# Side chains at a minibinder interface with integration host factor subunit beta

The target is integration host factor subunit beta from a Flavobacteriales bacterium.

Target sequence: MSTGSKRALSSHPQKRKAGMTKAELVAAINNKTGIEREVVLNTIEAFMDQVKNSLEAGEDVHLRGFGSFLVKHRAQKTGRILKNNTTIIIPAHDIPFFKPADVFVEKVKTRAKKTH

Starting binder sequence: MDDDDDDASFEAMLRELRELADEAAYLASRSSDGDTVERLQAIAFVYQMLSDLLEGAGGGSPEARQLLRRSVRNARALLREAREDAEDDS

Predicted structure:
């Protein structure tokens, strides 16, 4: 019976999902579609800028089958700093928010299923 | 009204890009191959979005005009290939 002080996490590659970068996304779309990378990149950057600008203006962006970008209002709240038992106030503010479409939610929910 | 030549050329390219994007969506709706459908839908989405963005920028930007010209040429080639593939599948 071995009482391991083994680093169990280091002996199994932890499946931390490497996030896809913008460059990798551009490459993936280029590879899938044949659309030139510069065109893909400019389209993606312009899309992101338009979503930001719309939300800054208080206007939602609805993309059927994908989801909606919208502004959520966060009410003022209080918190405490434990060290000094000090109350702090977090003012009311707006945040950007993404609400996925139902078909998108279902695809993510079932991602672990294998087709066999 | 007399200054429309540059706007008409830019506008004509926008119109062509949109028509090619619409054709990609149409071919996707006719295909029974899931990978082909996804590819054609992605092509349609990118070019539809790009055409809207370039319309907002207008024809006064040399960079926008060059990007649009390159995009139309690329889209023509992609749709030519897609048409040929659809004929082989039918």
């Amino acid at each position: 019976m071995s009482t391991g002080s083994k680093r169990a996490l280091s002996s199994h590659p932890q499946k931390r999902k490497a996030g896809m970068t913008k460059a990798e996304l551009v490459a993936a779309i280029n590879n899938k579609t044949g659309i030139e990378r510069e065109v893909v990149l400019n389209t993606i950057e312009a899309f992101m800028d338009q979503v930001k600008n719309s939300l800054e203006a208080g206007e939602d962006v609805h993309l059927r089958g994908f989801g909606s970008f919208l502004v959520k209002h966060r009410a003022q709240k209080t918190g405490r700093i434990l060290k000094n038992n000090t109350t702090i106030i977090i003012p009311a503010h707006d945040i950007p928010f993404f609400k996925p479409a139902d078909v998108f939610v279902e695809k993510v929910k079932t991602r672990a299923k294998k087709t066999h | 009204m007399d200054d429309d030549d540059d706007d008409a050329s830019f506008e004509a390219m926008l119109r062509e890009l949109r028509e090619l994007a619409d054709e990609a969506a149409y071919l996707a709706s006719r295909s029974s191959d899931g990978d082909t459908v996804e590819r054609l839908q992605a092509i349609a989405f990118v070019y539809q979005m790009l055409s809207d963005l370039l319309e907002g920028a207008g024809g006064g930007s040399p960079e926008a005009r060059q990007l649009l010209r390159r995009s139309v040429r690329n889209a023509r080639a992609l749709l030519r290939e897609a048409r040929e593939d659809a004929e082989d599948d039918s």

All structures and binding effects here are model predictions, and experiments might show otherwise.

## Where binder helices 2 and 3 meet the target

For Y47->T + M49->F + L67->F, predicted binding is lower than for the template, the best design so far and at this point the starting binder. In the template, Y47 rests against target I35, M49 against target T43 and F47, and L67 against target V39 and N42. The variant cannot be placed reliably, so its new contacts are unknown.

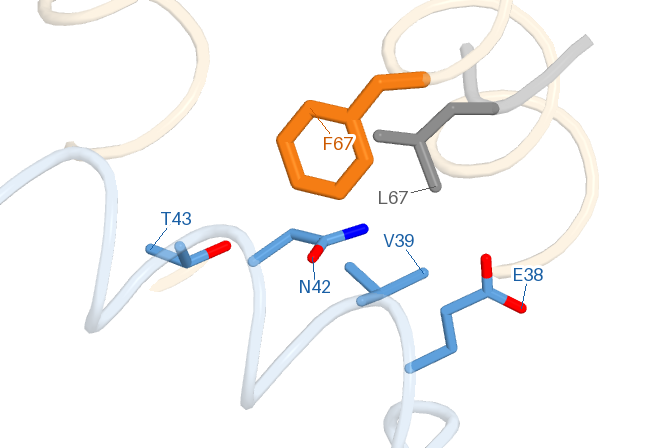
L67->F near target V39, N42 and T43, with the old side chain gray, the new one orange and target residues blue. Dashes in these pictures mark polar contacts in a single prediction; the text counts only contacts that most of the models share.

The R39->M + I43->V design is also predicted to bind more weakly. Binder R39 hydrogen-bonds to the backbone of target K32 and T33, while I43 lies against target T33 and I35. Methionine cannot donate those bonds and valine has less reach, but without a dependable pose these remain conjectures.

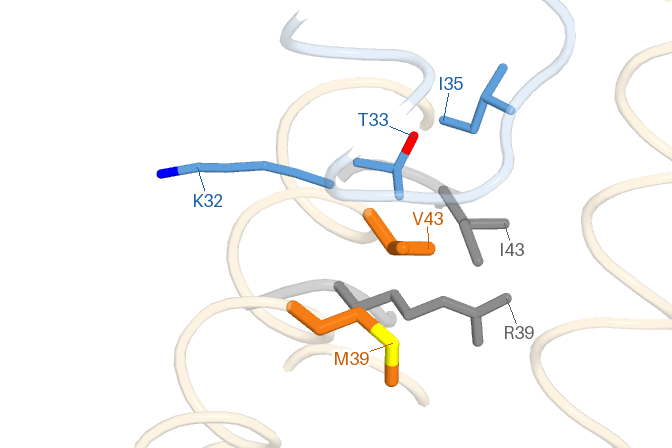
R39->M + I43->V near target K32, T33 and I35.

R70->N + S71->V seems to hurt modelled binding. On helix 3, R70 forms salt bridges with target E36 and E38, and S71 grazes target V39. Asparagine gives up the charge, although the new pose is too uncertain to assign a cause.

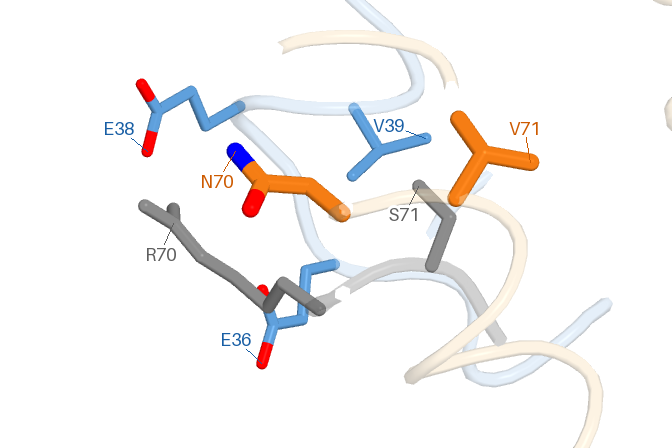
R70->N + S71->V near target E36, E38 and V39.

With A42->R + V46->A, the binder is a weaker predicted partner than the template. Binder A42 only brushes target T33, whereas V46 meets target I35 and T43. Alanine would offer less hydrophobic surface and arginine might crowd its neighbours, but no reliable complex emerges to show either effect.

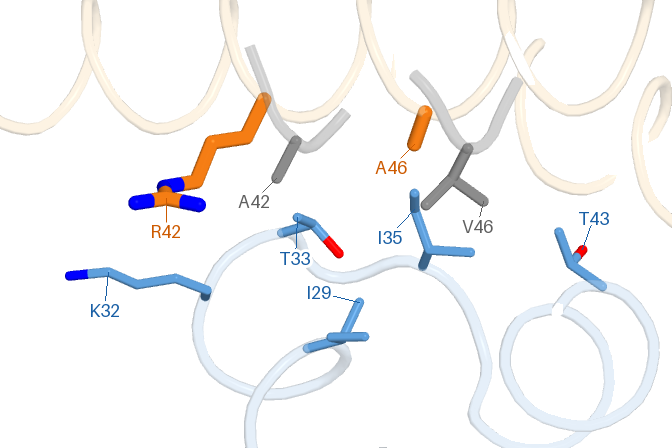
A42->R + V46->A near target K32, T33, I35 and T43.

The binder bearing E38->L + Y47->I + N74->M greatly underperforms the template in the predictions, again with no trustworthy pose. Its nonpolar side chains can make neither the salt bridge from binder E38 to target K32 nor the hydrogen bonds from N74 to the backbone of target G34 and E36. The ring beside target I35 is also removed.

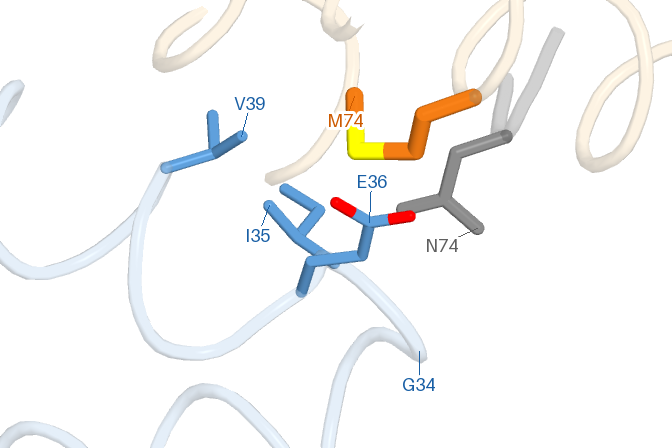
N74->M near target G34, I35 and E36.

## The surface around target I35 and V39

For V46->F + G56->A, predicted binding is much higher, and this design becomes the template. Where valine reaches target I35 and T43, phenylalanine also reaches I29, V39 and V40, suggesting that the ring fills a hydrophobic hollow. Position 56 makes no lasting contact before or after, but alanine may stabilize helix 2, so the credit cannot be divided. Nearby, binder A42 gains target K32, L50 gains T43 and L53 gains F47, while binder I43 loses I35 and M49 loses T43 and F47 as firm contacts.

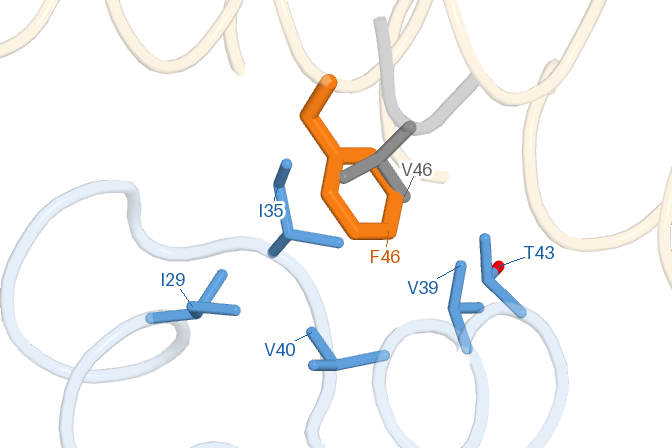
V46->F among target I29, I35, V39, V40 and T43.

The L50->I + R70->P design has weaker computed binding than this template. Isoleucine keeps the leucine's contact with target T43. Binder R70 now only skims target E36, E38 and V39, and proline skims V39 alone. Proline may distort helix 3, and binder F46 also loses its contact with target V39.

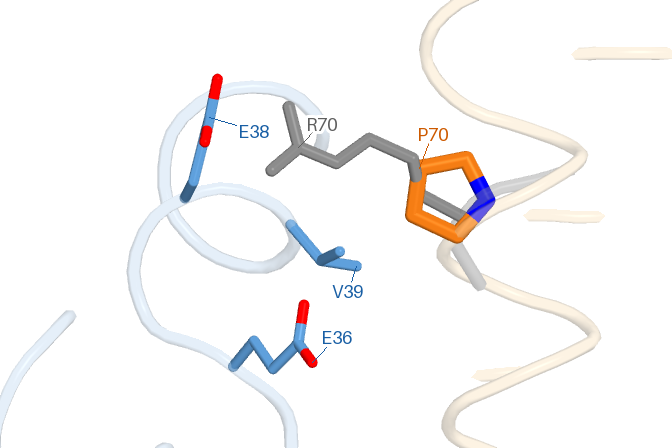
R70->P near target E36, E38 and V39.

E11->R + I43->Q seems not to matter for predicted binding, and neither substitution is kept. Position 11, on helix 1, has no stable target contact in either form. Glutamine retains the isoleucine's contact with target T33, hydrogen-bonds to its backbone and reaches target I35. The cost of partly burying a polar amide may offset these gains.

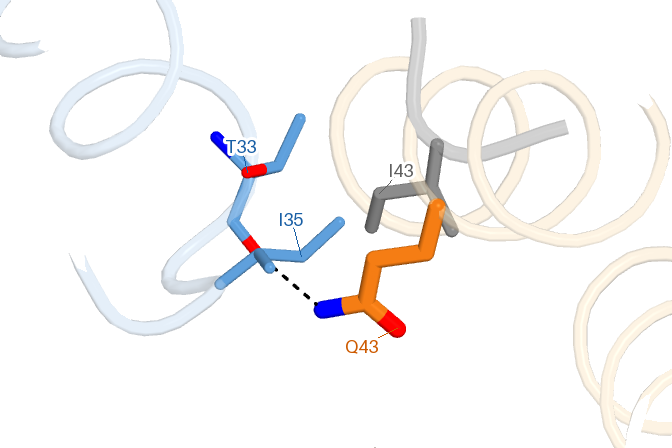
I43->Q beside target T33 and I35.

With F46->M + L78->N, the binder is a far weaker predicted partner. Methionine still meets target I35, V40 and T43 but loses I29 and V39. On helix 3, L78 covers target G34 and I35, which asparagine hardly reaches. Both substitutions plausibly reduce hydrophobic burial, and a new contact between binder N74 and target I35 does not compensate.

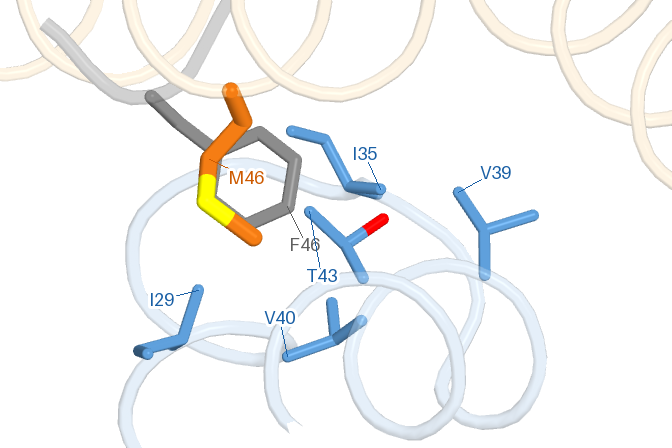
F46->M among target I29, I35, V39, V40 and T43.

## Along the target helix from E38 to Q50

The binder bearing A57->I + R70->M outperforms the template in the predictions and replaces it. Isoleucine turns a glancing contact with target Q50 into close packing, and methionine settles against target E38, which arginine only skimmed. Either may help. Unlike the asparagine and proline tried at position 70, methionine is long and favors a helix.

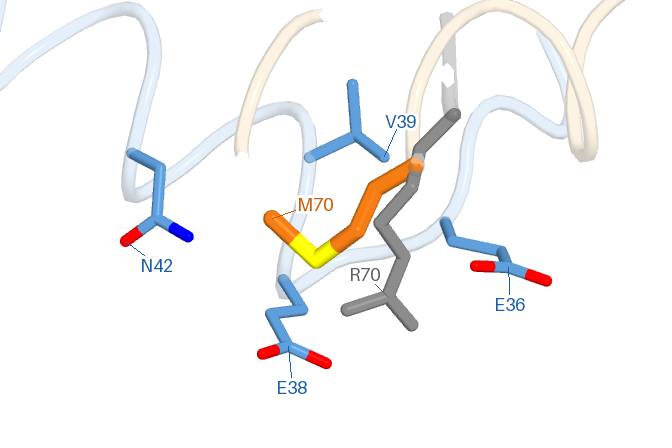
R70->M near target E36, E38, V39 and N42.

For I43->V + L53->F + N74->D, predicted binding is lower. Valine still meets target T33, and phenylalanine meets target A46, F47 and Q50 just as leucine does. Aspartate keeps the hydrogen bond to the backbone of target E36 but places a negative charge beside that acidic residue. Repulsion is a plausible cause, despite new contacts from binder D74 and M70 to target V39.

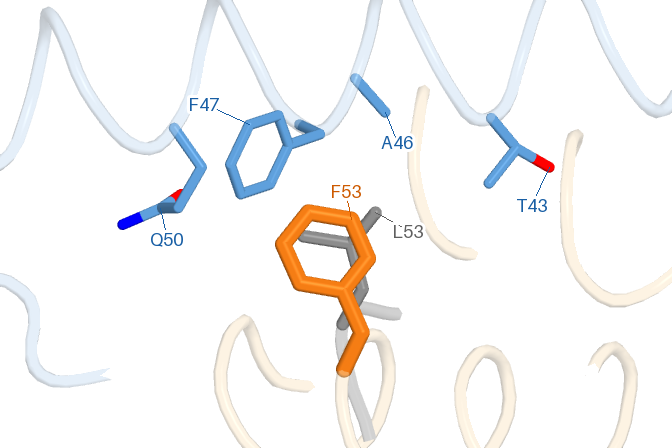
L53->F near target T43, A46, F47 and Q50.

The Q66->N + S71->N design is predicted to bind much more weakly. Position 66 has no persistent contact either way. Whereas serine grazes target V39, N71 hydrogen-bonds to target T43, and the packing shifts: binder F46 and L67 lose V39, L67 moves to T43, and M70 trades target E38 for V39. The new bond appears to come at the expense of the hydrophobic fit.

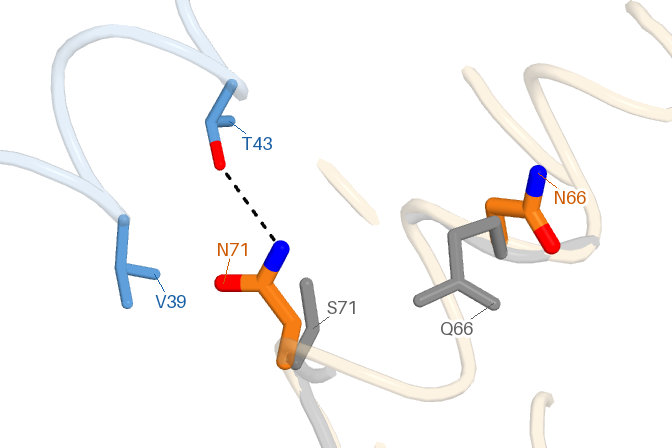
Q66->N + S71->N near target V39 and T43, with the old binder superimposed on the new pose.

## The flanks at target T33 and F47

E38->D + I43->Q + M49->F seems to help modelled binding, and all three substitutions enter the template. Aspartate gives up a marginal contact with target K32, and glutamine again bonds to the backbone of target T33 and reaches I35. Phenylalanine lies against target T43 and F47, where methionine only brushed T43. Since I43->Q earlier accompanied no gain, the new ring is an appealing explanation, but it is not isolated, and it also appeared in a weaker design built on the starting binder.

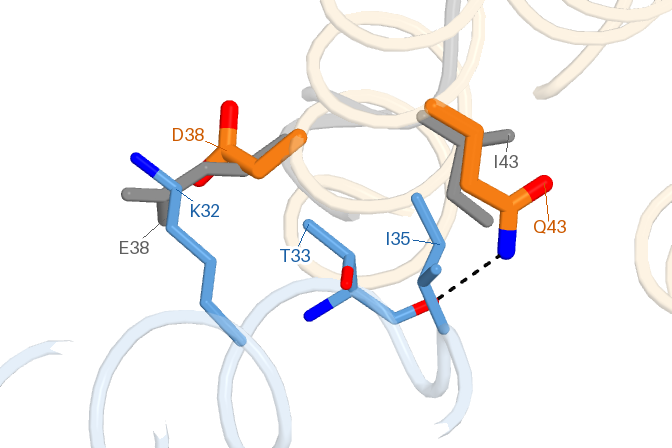
E38->D + I43->Q near target K32, T33 and I35.

With L53->V + S71->N, the binder is a far weaker predicted partner. Valine keeps target F47 but exchanges A46 and Q50 for target L63. Binder N71 again bonds to target T43, and L67 meets that residue too. Meanwhile, binder Q43 loses target I35, F46 loses V39 and F49 loses T43, suggesting a displaced interface.

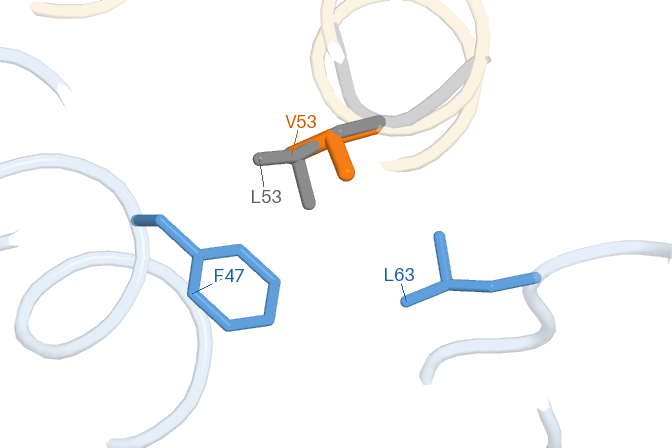
L53->V near target F47 and L63, with the old binder superimposed on the new pose.

The binder bearing L53->V + E63->K + S71->N likewise falls far below the template in the predictions. Binder position 63 makes no lasting contact with either charge, while V53 and N71 repeat their previous contacts. Binder F49 gains target L63, but F46 loses both V39 and V40. Every design containing N71 pulls F46 from target V39, which implicates the asparagine, although it is never tested alone.

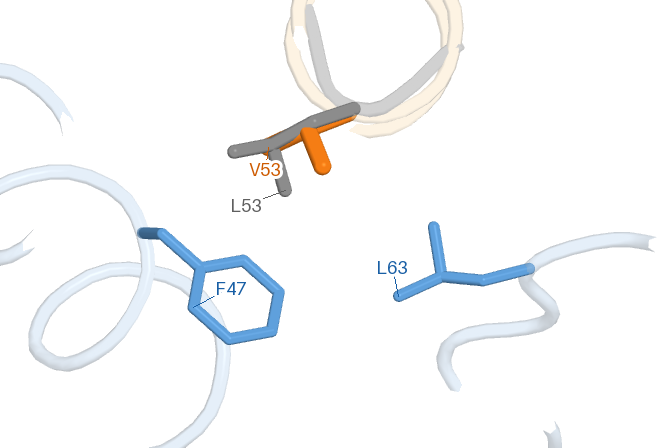
L53->V in the design also carrying E63->K + S71->N, near target F47 and L63, with the old binder superimposed on the new pose.

For A42->F + L78->E, predicted binding is much lower. Phenylalanine meets target I29 and T33 instead of the alanine's partner, K32. Glutamate keeps target G34 but loses I35, and binder N74 loses its hydrogen bond to the backbone of target E36. As with asparagine at position 78, a polar side chain probably covers this loop poorly, though the bulk at position 42 may contribute.

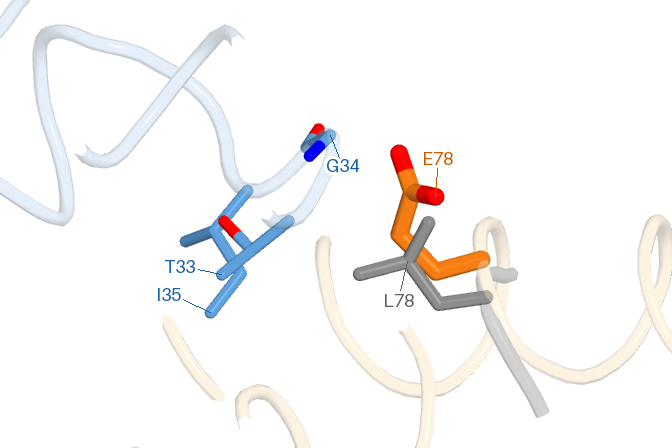
L78->E beside target T33, G34 and I35.

## The interface as a whole

The best design carries E38->D + I43->Q + V46->F + M49->F + G56->A + A57->I + R70->M. It has a confidently modelled interface and is predicted to bind far better than the starting binder.

Final binder sequence: MDDDDDDASFEAMLRELRELADEAAYLASRSSDGDTVDRLQAQAFFYQFLSDLLEAIGGGSPEARQLLRMSVRNARALLREAREDAEDDS

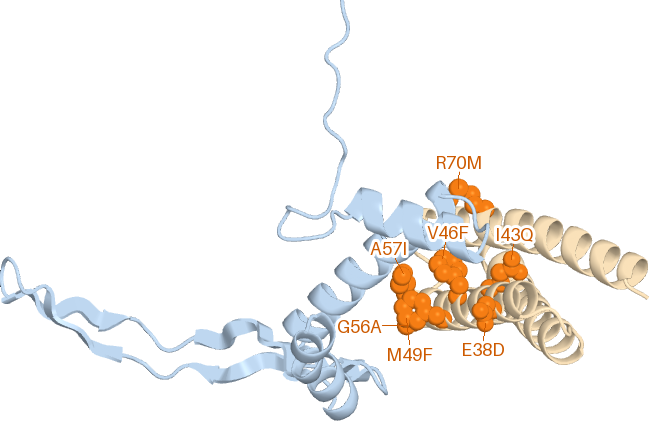
The whole final complex, with the target pale blue, the binder pale orange and side chains that differ from the start as orange spheres.

The predictions favor a largely hydrophobic face on binder helix 2. At its centre is a large aromatic residue, F46, against target I29, I35, V39, V40 and T43. Binder F49, L50 and L53 extend the packing across target T43, A46, F47 and Q50. On the other side, binder R39 and a small A42 meet target T33 and K32, Y47 meets I35, and Q43 offers an amide to the T33 backbone.

On helix 3, the predictions favor nonpolar L67 against target V39 and N42, M70 against target E38, and L78 over target G34 and I35, with a neutral hydrogen-bonding N74 at the backbone of target E36. Although these preferences come from combined substitutions, they argue against shrinking position 46 or 53, and against proline at 70, asparagine at 71, negative charge at 74 or a polar residue at 78. An added hydrogen bond appears to be of little use when the packing around F46 loosens with it.